Recognition of a DUF4166 domain by a nanobody

The target, a DUF4166 domain-containing protein, presents a site built from β-strands and their adjoining loops, where aliphatic and aromatic side chains lie among polar and charged ones. A binder must cover the nonpolar patches without stripping water from polar groups that it cannot supply with partners. All structures and binding outcomes here are computed predictions, and none comes from an assay.

Target sequence: MFVSVFDKKWEDLPKVLKKRYANRAYSDDLVIVDGNLDVHCSWLIYILKPLLKLFNVLVPHQGKNVPVSVSLLSKPDSDVVYFNRTFFFNGRKPYLFYSKMVRIKGDDVIEFMNFGIGWRMRCFYNGKKVVLQHKGYVWKLLGILVPLPLNLLIGKGYAEEEAISDNEFRMYFEIRHRLFGKIYGYDGNFIIRE

Starting nanobody: QVQLQESGGGLVQPGGSLRLSCAASGRILSIDVMSWFRQAPGKEREFVATALGYSGRTFYADSVQGRFTVSRDNAKNTVYLQMNSLKPEDTAVYYCAIAAPDEDTSVFQYWGQGTQVTVSS

Co-folded model of the target and the binder:
Amino acid sequence: MFVSVFDKKWEDLPKVLKKRYANRAYSDDLVIVDGNLDVHCSWLIYILKPLLKLFNVLVPHQGKNVPVSVSLLSKPDSDVVYFNRTFFFNGRKPYLFYSKMVRIKGDDVIEFMNFGIGWRMRCFYNGKKVVLQHKGYVWKLLGILVPLPLNLLIGKGYAEEEAISDNEFRMYFEIRHRLFGKIYGYDGNFIIRE
Amino acid sequence: QVQLQESGGGLVQPGGSLRLSCAASGRILSIDVMSWFRQAPGKEREFVATALGYSGRTFYADSVQGRFTVSRDNAKNTVYLQMNSLKPEDTAVYYCAIAAPDEDTSVFQYWGQGTQVTVSS
Repeated sequence: MFVSVFDKKWEDLPKVLKKRYANRAYSDDLVIVDGNLDVHCSWLIYILKPLLKLFNVLVPHQGKNVPVSVSLLSKPDSDVVYFNRTFFFNGRKPYLFYSKMVRIKGDDVIEFMNFGIGWRMRCFYNGKKVVLQHKGYVWKLLGILVPLPLNLLIGKGYAEEEAISDNEFRMYFEIRHRLFGKIYGYDGNFIIRE
Repeated sequence: QVQLQESGGGLVQPGGSLRLSCAASGRILSIDVMSWFRQAPGKEREFVATALGYSGRTFYADSVQGRFTVSRDNAKNTVYLQMNSLKPEDTAVYYCAIAAPDEDTSVFQYWGQGTQVTVSS
């Protein structure tokens, strides 16, 4: 899957990012990354928490150095890559945040969460970082992708991943609202587990 | 569609040990997260331990860290909880719970009936 997404830039990826993005379409590939994230929630996340829990489209808890395990799964009968995230907030039960990524064409991808709500993005390597650049929100309804004009309500997502070493990379994610600034994010480091 | 059955509970003296088992049966495609919870009388249900199926990692509540060990047998869809150095405050009904990958949910979907653990002299 991702060799086609990065195309000619695939050969330029640092070793750890080639491993992190190794999942092939129509395979039984499994990539496991473990790490710790600082998770930031603004006061707006607190106010919207009942709604956000209903749709389960983000992790609505704040914490520092939160242990996270991510299993990246491929399936032999699909071109989808499954992201099985588990967050271990102190004093709380494990928080499950499962999603799946689908390639549209080229570097255009969608990450789907609950109820077919998707974040559409451009995924590319800029020579230093893998960047996941916001292209909008969509809803998969009856097999059809419907654009959702949610930028004003939710803000725009942005993510980047950068190699730290041959086996460790940094992950950064934010949602930035036009009026309220950064309302949500997480930042931390992951290692590839064999 | 999925049934969970806990076993191994009972009465034990303080400092003793018990091993709980929870077998998952029914229509199971894959199970990533298997966890143990407990509920003492008059208290809210609390997290005890979890075992991740794909990564093999385990996580524990602070109150049981170092005394309890969670493990699983993925071939049998069974999770185990080895409880050592048991204390009276460990007295509770112990439940197992699972989460399976599903594009529409990210919750513990299936819960067992529970097994009683009583620690007293």

Numbering runs sequentially along each chain and follows no antibody scheme. Every swap is in the binder, and each mutant is compared with the parent sequence, the best design up to that point.

1. Proline 101 to leucine alters a CDR3 residue that only grazes target Asn84. In the model, this mutant looks like neither a better nor a worse binder than the parent sequence, which stays. The leucine packs against target Leu73 and Asn84, but this added contact evidently is not enough alone.

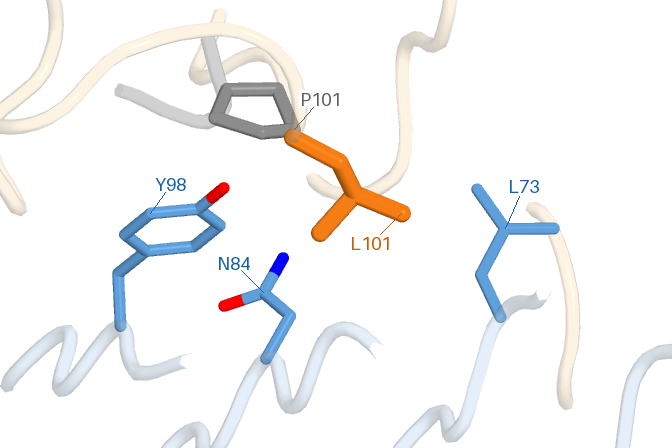
Proline 101 to leucine near target Leu73, Asn84 and Tyr98, with the old side chain gray, the new one orange and target residues blue. Only one of the repeated predictions is pictured each time, with dashes for its possible hydrogen bonds; the description keeps to bonds found in a majority of the models.

2. Valine 33 to lysine changes a CDR1 residue in light contact with target Thr86, Leu96 and Tyr98. Bearing this swap, the binder is predicted to bind far less strongly, and the swap is dropped. No reliable pose emerges, plausibly because the lysine's charge finds no partner in these largely nonpolar surroundings.

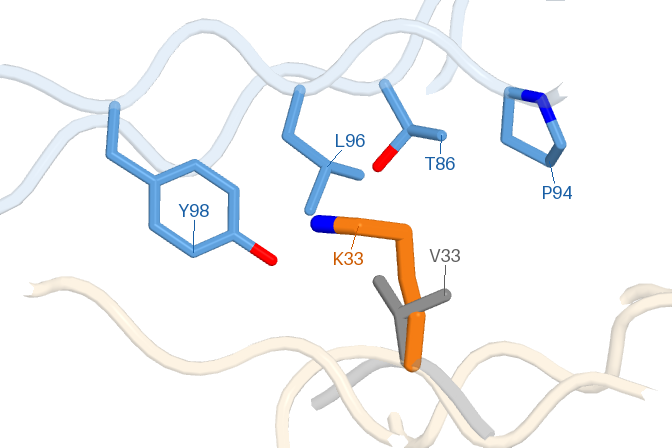
Superposition for valine 33 to lysine, with target Thr86, Pro94, Leu96 and Tyr98.

3. Aspartate 32 to serine, serine 55 to arginine and phenylalanine 108 to methionine come together. Asp32 (CDR1) brushes target Asn84, Ser55 (CDR2) brushes target Ile32 and Ser69, and Phe108 (CDR3) rests on target Pro94. Predicted affinity sinks below that of the parent sequence, which is retained. The pose shifts, Ser32 and Met108 hold no lasting contact, and Arg55 merely skims target Arg193 and Glu194. Binder Ile31 gains contacts, but Ser106 loses its hydrogen bond to target Asn56. No single swap can be blamed.

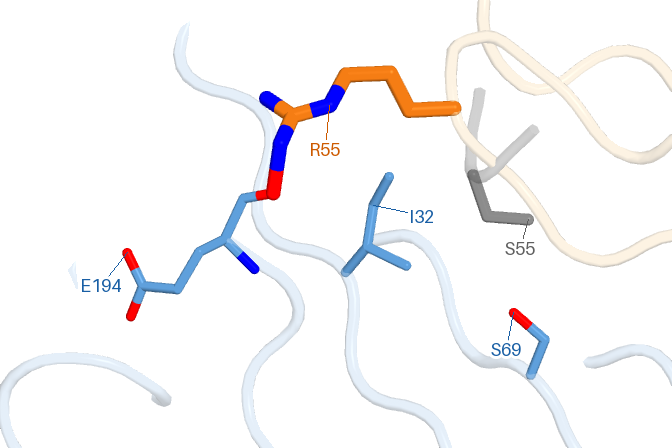
Serine 55 to arginine, with target Ile32, Ser69 and Glu194.

4. Phenylalanine 59 to methionine replaces a CDR2 ring lying against target Pro67 and Phe88. The mutant is modelled as about equal to the parent sequence and is not adopted. Methionine keeps only the Phe88 contact, and binder Phe108 leaves target Pro94. A flexible nonpolar chain seems an adequate substitute here.

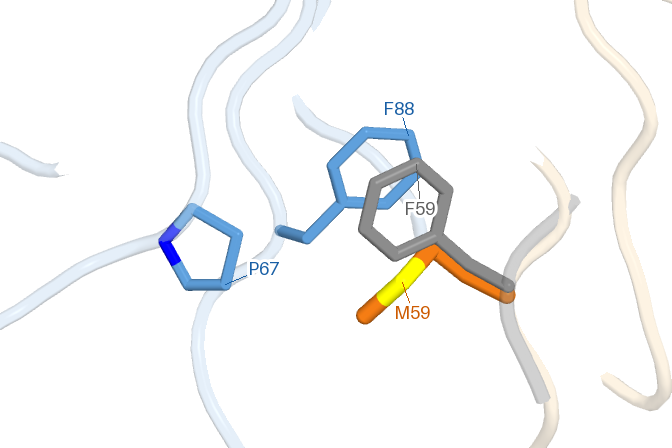
Phenylalanine 59 to methionine, with target Pro67 and Phe88.

5. Tyrosine 54 to phenylalanine, arginine 57 to glycine and aspartate 104 to glutamate are combined. In CDR2, Tyr54 packs on target Leu30 and Ser71 and Arg57 forms a salt bridge with target Asp34, while Asp104 in CDR3 grazes target Asn114. With these swaps, predicted binding is much weaker, and all are discarded. The model settles on no dependable pose, so the effects of the lost hydroxyl, lost arginine and longer acid cannot be separated.

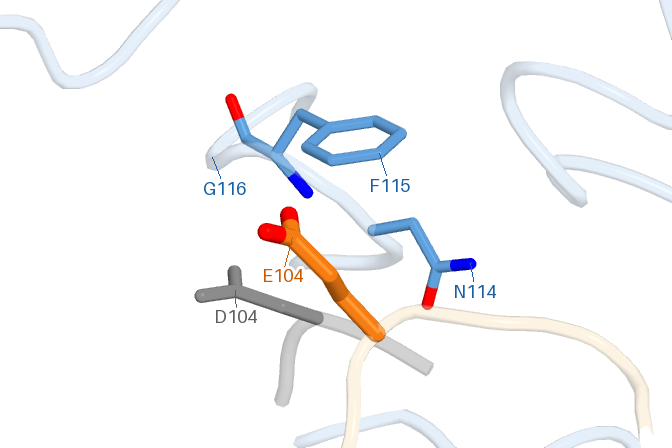
Superposition for aspartate 104 to glutamate, with target Asn114, Phe115 and Gly116.

6. Arginine 57 to proline, aspartate 104 to asparagine and threonine 105 to serine affect the bridge to target Asp34 and two CDR3 residues that skim target Asn114. Computed affinity stays roughly level, and the parent sequence stands. In a shifted pose, Asn104 packs on target Tyr98, the backbone of binder Gly53 bonds to target Arg193, and binder Ile31 meets target Leu30. The salt bridge is thus dispensable here, perhaps because these contacts compensate.

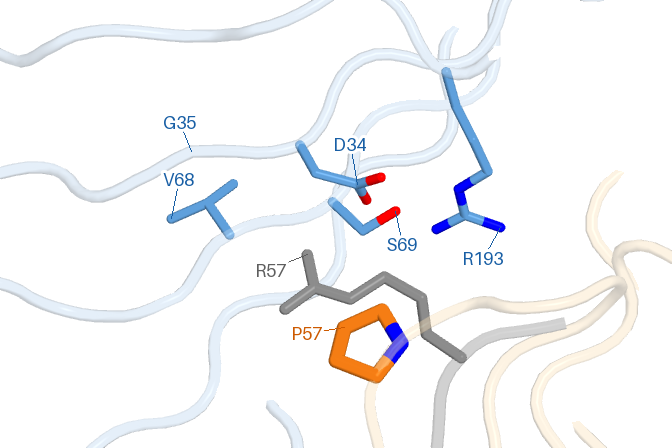
Arginine 57 to proline, with target Asp34, Gly35, Val68, Ser69 and Arg193.

7. Serine 30 to arginine, proline 101 to leucine and threonine 105 to asparagine are made together. Ser30 (CDR1) has no stable contact, while Pro101 and Thr105 lightly touch target Asn84 and Asn114, respectively. The mutant looks like a better binder in the prediction and becomes the parent sequence. Leu101 packs on target Leu30, Ser71 and Asn84, Asn105 hydrogen-bonds to that asparagine, and Arg30 grazes the area around target Asp28. Binder Ser55 also bonds to target Asp34. Since Leu101 alone makes no clear difference, the gain probably needs one or both companions.

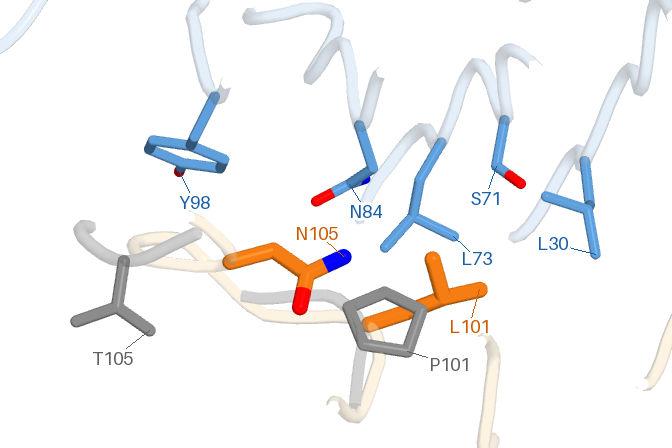
Superposition for proline 101 to leucine and threonine 105 to asparagine, with target Leu30, Ser71, Leu73, Asn84 and Tyr98.

8. Aspartate 32 to valine, arginine 57 to glutamine and leucine 101 to arginine change three engaged residues. Asp32 hydrogen-bonds to target Ser71, Arg57 to the backbone of target Gly35 and Val68, and Leu101 covers target Leu30, Ser71 and Asn84. So altered, the binder is expected to bind far more weakly, and it is set aside. No credible pose results. Lost hydrogen bonds and a charge in place of leucine are both possible causes.

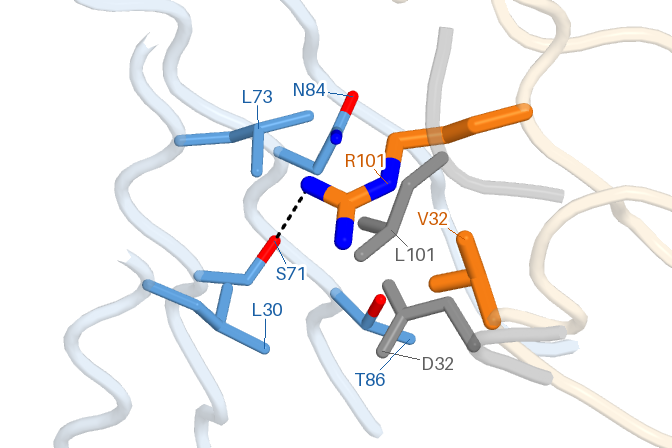
Leucine 101 to arginine and aspartate 32 to valine, with target Leu30, Ser71, Leu73, Asn84 and Thr86.

9. Aspartate 104 to isoleucine replaces an acid that just reaches target Tyr98. Predicted affinity remains about level, so the aspartate stays. The isoleucine packs on target Tyr82 and binder Ser106 bonds to the backbone of target Tyr98, but binder Asn105 stops packing on target Asn84. The gains and loss may cancel.

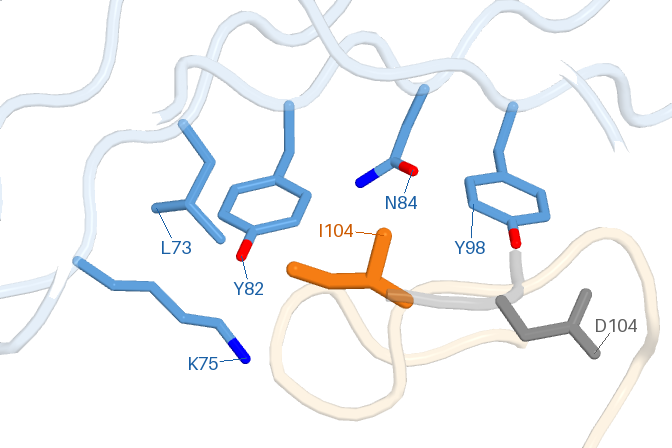
Aspartate 104 to isoleucine, with target Leu73, Lys75, Tyr82, Asn84 and Tyr98.

10. Threonine 50 to lysine, leucine 52 to valine and serine 55 to histidine all fall in CDR2. Thr50 and Leu52 press on target Phe88, Thr50 also meets target Pro94, and Ser55 bonds to target Asp34. The model rates this mutant a much worse binder, and the parent sequence stays. No pose is trustworthy. Crowding a charge against Phe88 while shortening its neighbor is a plausible cause, though no swap is isolated.

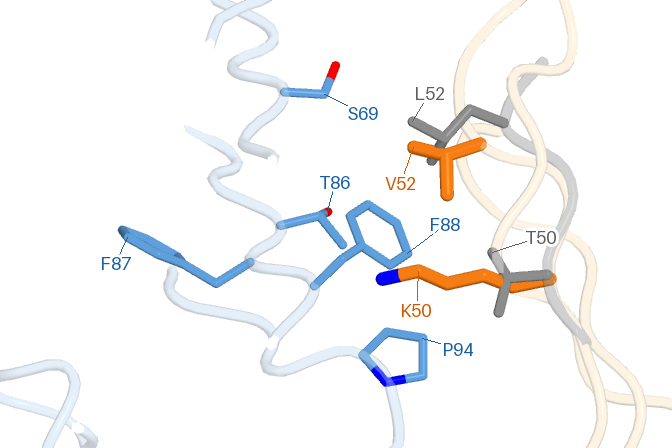
Superposition for threonine 50 to lysine and leucine 52 to valine, with target Ser69, Thr86, Phe88 and Pro94.

11. Aspartate 102 to glutamate lengthens a CDR3 acid in faint contact with target Lys75. Bearing this swap, the binder has essentially unchanged predicted strength, and the swap is not kept. Glutamate only brushes target Leu73 and Lys75, so the extra reach yields no salt bridge.

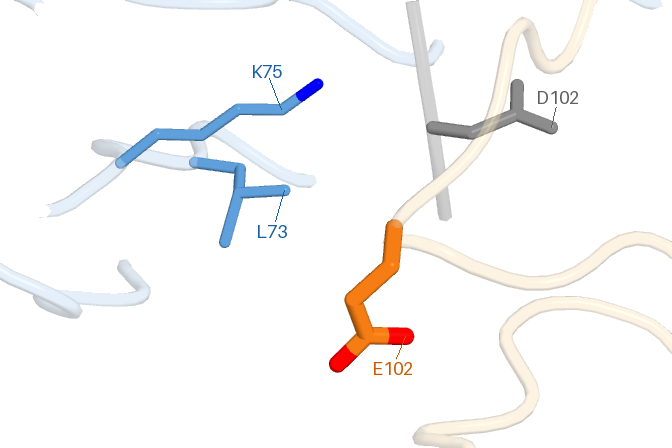
Aspartate 102 to glutamate, with target Leu73 and Lys75.

12. Phenylalanine 59 to serine, aspartate 104 to tryptophan and phenylalanine 108 to leucine are combined. Phe59 covers target Pro67 and Phe88, Asp104 grazes target Tyr98, and Phe108 covers target Pro94 and Leu96. Computed affinity falls below that of the parent sequence, which remains. The pose moves and contacts reshuffle: Ser59 retains only Phe88, and neither Trp104 nor Leu108 engages steadily. Reduced nonpolar coverage may explain the decline.

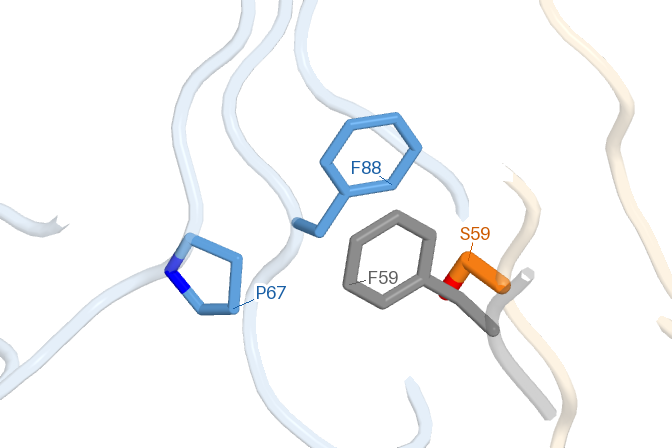
Phenylalanine 59 to serine, with target Pro67 and Phe88.

13. Valine 33 to leucine enlarges a side chain that scarcely reaches target Thr86 and Leu96. This mutant is predicted to be a better binder and becomes the parent sequence. Leucine packs on target Thr86, Phe88, Pro94 and Leu96, apparently outweighing contacts lost by binder Asp32, Phe37 and Phe108. Set beside the lysine of mutant 2, it suggests that extra reach helps here when it is uncharged.

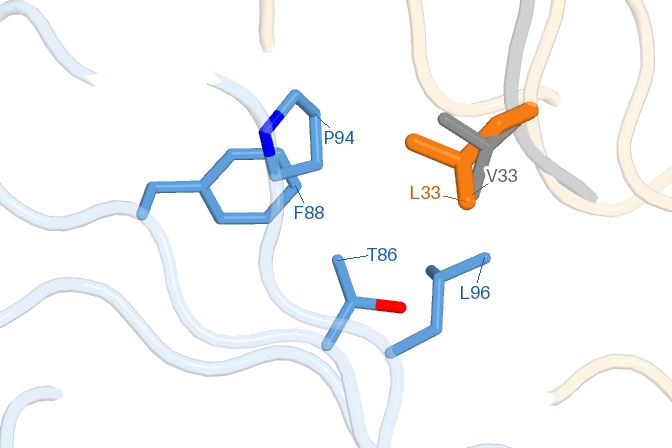
Valine 33 to leucine, with target Thr86, Phe88, Pro94 and Leu96.

14. Serine 55 to threonine, glutamate 103 to glycine and serine 106 to glycine come together. Ser55 bonds to target Asp34, Glu103 (CDR3) has no regular partner, and Ser106 skims target Asn56, Leu96 and Tyr98. With these swaps, modelled binding is about as strong as before, and none is carried forward. The new residues touch only lightly. Binder Asp32 bonds to target Tyr98 and Arg57 regains its salt bridge, but Leu101 trades packing for a backbone hydrogen bond, perhaps leaving an even balance.

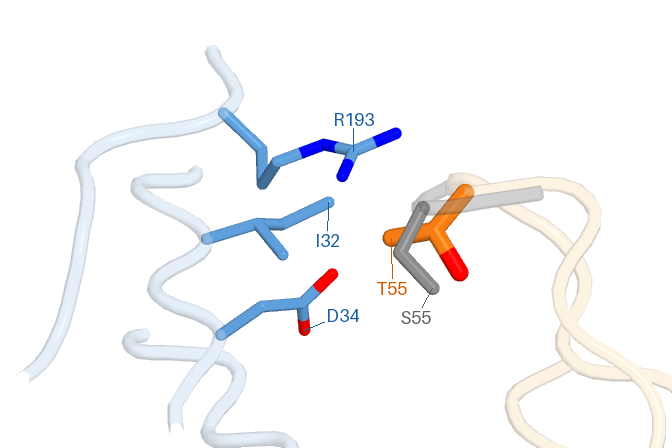
Serine 55 to threonine, with target Ile32, Asp34 and Arg193.

15. Serine 55 to threonine and glutamate 103 to glycine recur, now with aspartate 102 to glycine. Ser55 bonds to target Asp34, Glu103 is unengaged, and Asp102 brushes target Leu73 and Lys75. Predicted affinity rises, making this the parent sequence. Thr55 packs on target Arg193, and the Gly102 backbone hydrogen-bonds to target Lys75 and Asn84. Paired glycines probably let the loop bring its main chain closer. The contrast with mutant 14 points to gaining Gly102, keeping Ser106, or both.

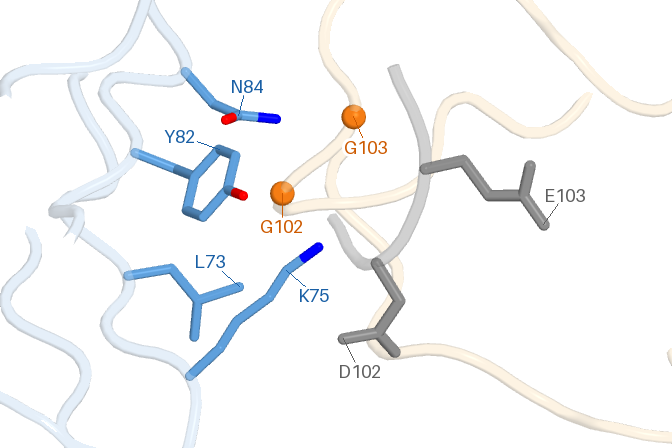
Superposition for aspartate 102 to glycine and glutamate 103 to glycine, with target Leu73, Lys75, Tyr82 and Asn84.

16. Arginine 57 to histidine, glycine 102 to lysine and glycine 103 to tyrosine are made together. Arg57 pairs with target Asp34 close to the like-charged target Arg193, Gly102 bonds to target Lys75 and Asn84, and Gly103 skims target Tyr82, Asn84 and Tyr98. The mutant looks like a far worse binder in the model and is dropped. Tyr103 packs on target Leu73, Lys75 and Tyr82, yet the salt bridge, the backbone bond to Lys75 and hydrogen bonds from binder Asp32 and Ser106 disappear. Added bulk seems not to repay these losses.

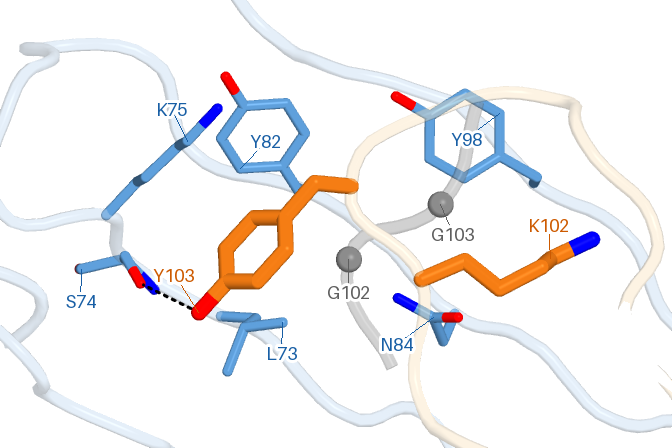
Glycine 103 to tyrosine and glycine 102 to lysine, with target Leu73, Ser74, Lys75, Tyr82, Asn84 and Tyr98.

17. Phenylalanine 108 to arginine replaces a ring resting on target Leu96. Bearing this swap, the binder is predicted to bind much less strongly, so phenylalanine stays. No convincing pose is found. A guanidinium group probably suits this nonpolar contact poorly, and the ring may also support the binder's own loop.

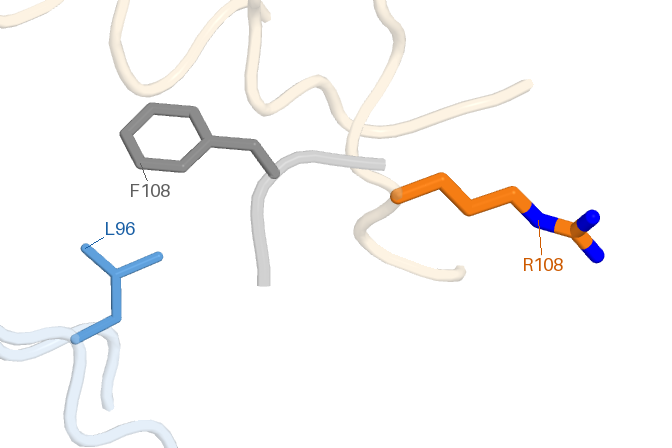
Superposition for phenylalanine 108 to arginine, with target Leu96.

18. Aspartate 104 to isoleucine returns, with the aspartate now salt-bridged to target Lys100. Computed affinity climbs above that of the parent sequence, and the swap is kept. Isoleucine packs on target Tyr82, Tyr98, Ser99 and Lys100, while binder Leu101 regains target Ser71 and the Gly103 backbone bonds to target Asn84. The same swap is neutral in mutant 9, so the intervening changes, most plausibly the neighboring glycines, appear to let it seat more fully.

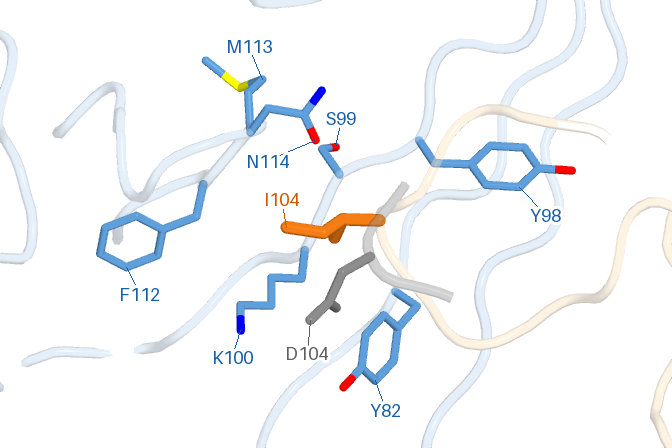
Aspartate 104 to isoleucine, with target Tyr82, Tyr98, Ser99, Lys100 and Phe112.

Mutant 18 is the best design overall, with a confidently modelled interface and far better predicted binding than the start. It carries Arg30, Leu33, Thr55, Leu101, Gly102, Gly103, Ile104 and Asn105.

Final sequence: QVQLQESGGGLVQPGGSLRLSCAASGRILRIDLMSWFRQAPGKEREFVATALGYTGRTFYADSVQGRFTVSRDNAKNTVYLQMNSLKPEDTAVYYCAIAALGGINSVFQYWGQGTQVTVSS

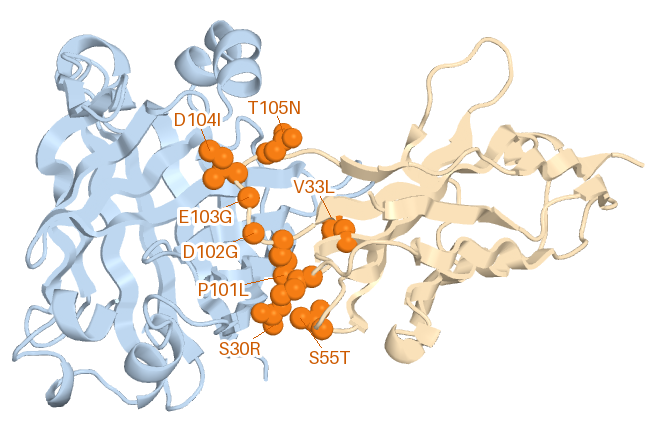
The final complex, with the target pale blue, the binder pale orange and side chains that differ from the start as orange spheres.

The predictions favor uncharged, mostly nonpolar cover for target Pro67, Phe88, Pro94 and Leu96, supplied by binder Leu33, framework Phe47, Thr50, Leu52, Phe59 and Phe108, with methionine tolerated at 59. Binder Arg30 and Tyr54 cover target Leu30. In CDR3, the predictions favor aliphatic side chains at 101 and 104 flanking two glycines, whose backbone bonds to target Asn84 while Ile104 lies against target Tyr82 and Tyr98. Binder Asp32 and Ser106 add hydrogen bonds to target Tyr98, and Arg57 pairs with target Asp34, although that bridge is not always required.

The clearest thing to avoid in these models is a positive charge at binder position 33 or 108. Charge at 50 or 101 and bulk at 102 and 103 are also suspect, though seen only alongside other swaps. Added packing is favored when the surrounding loop can seat it without giving up too many polar contacts.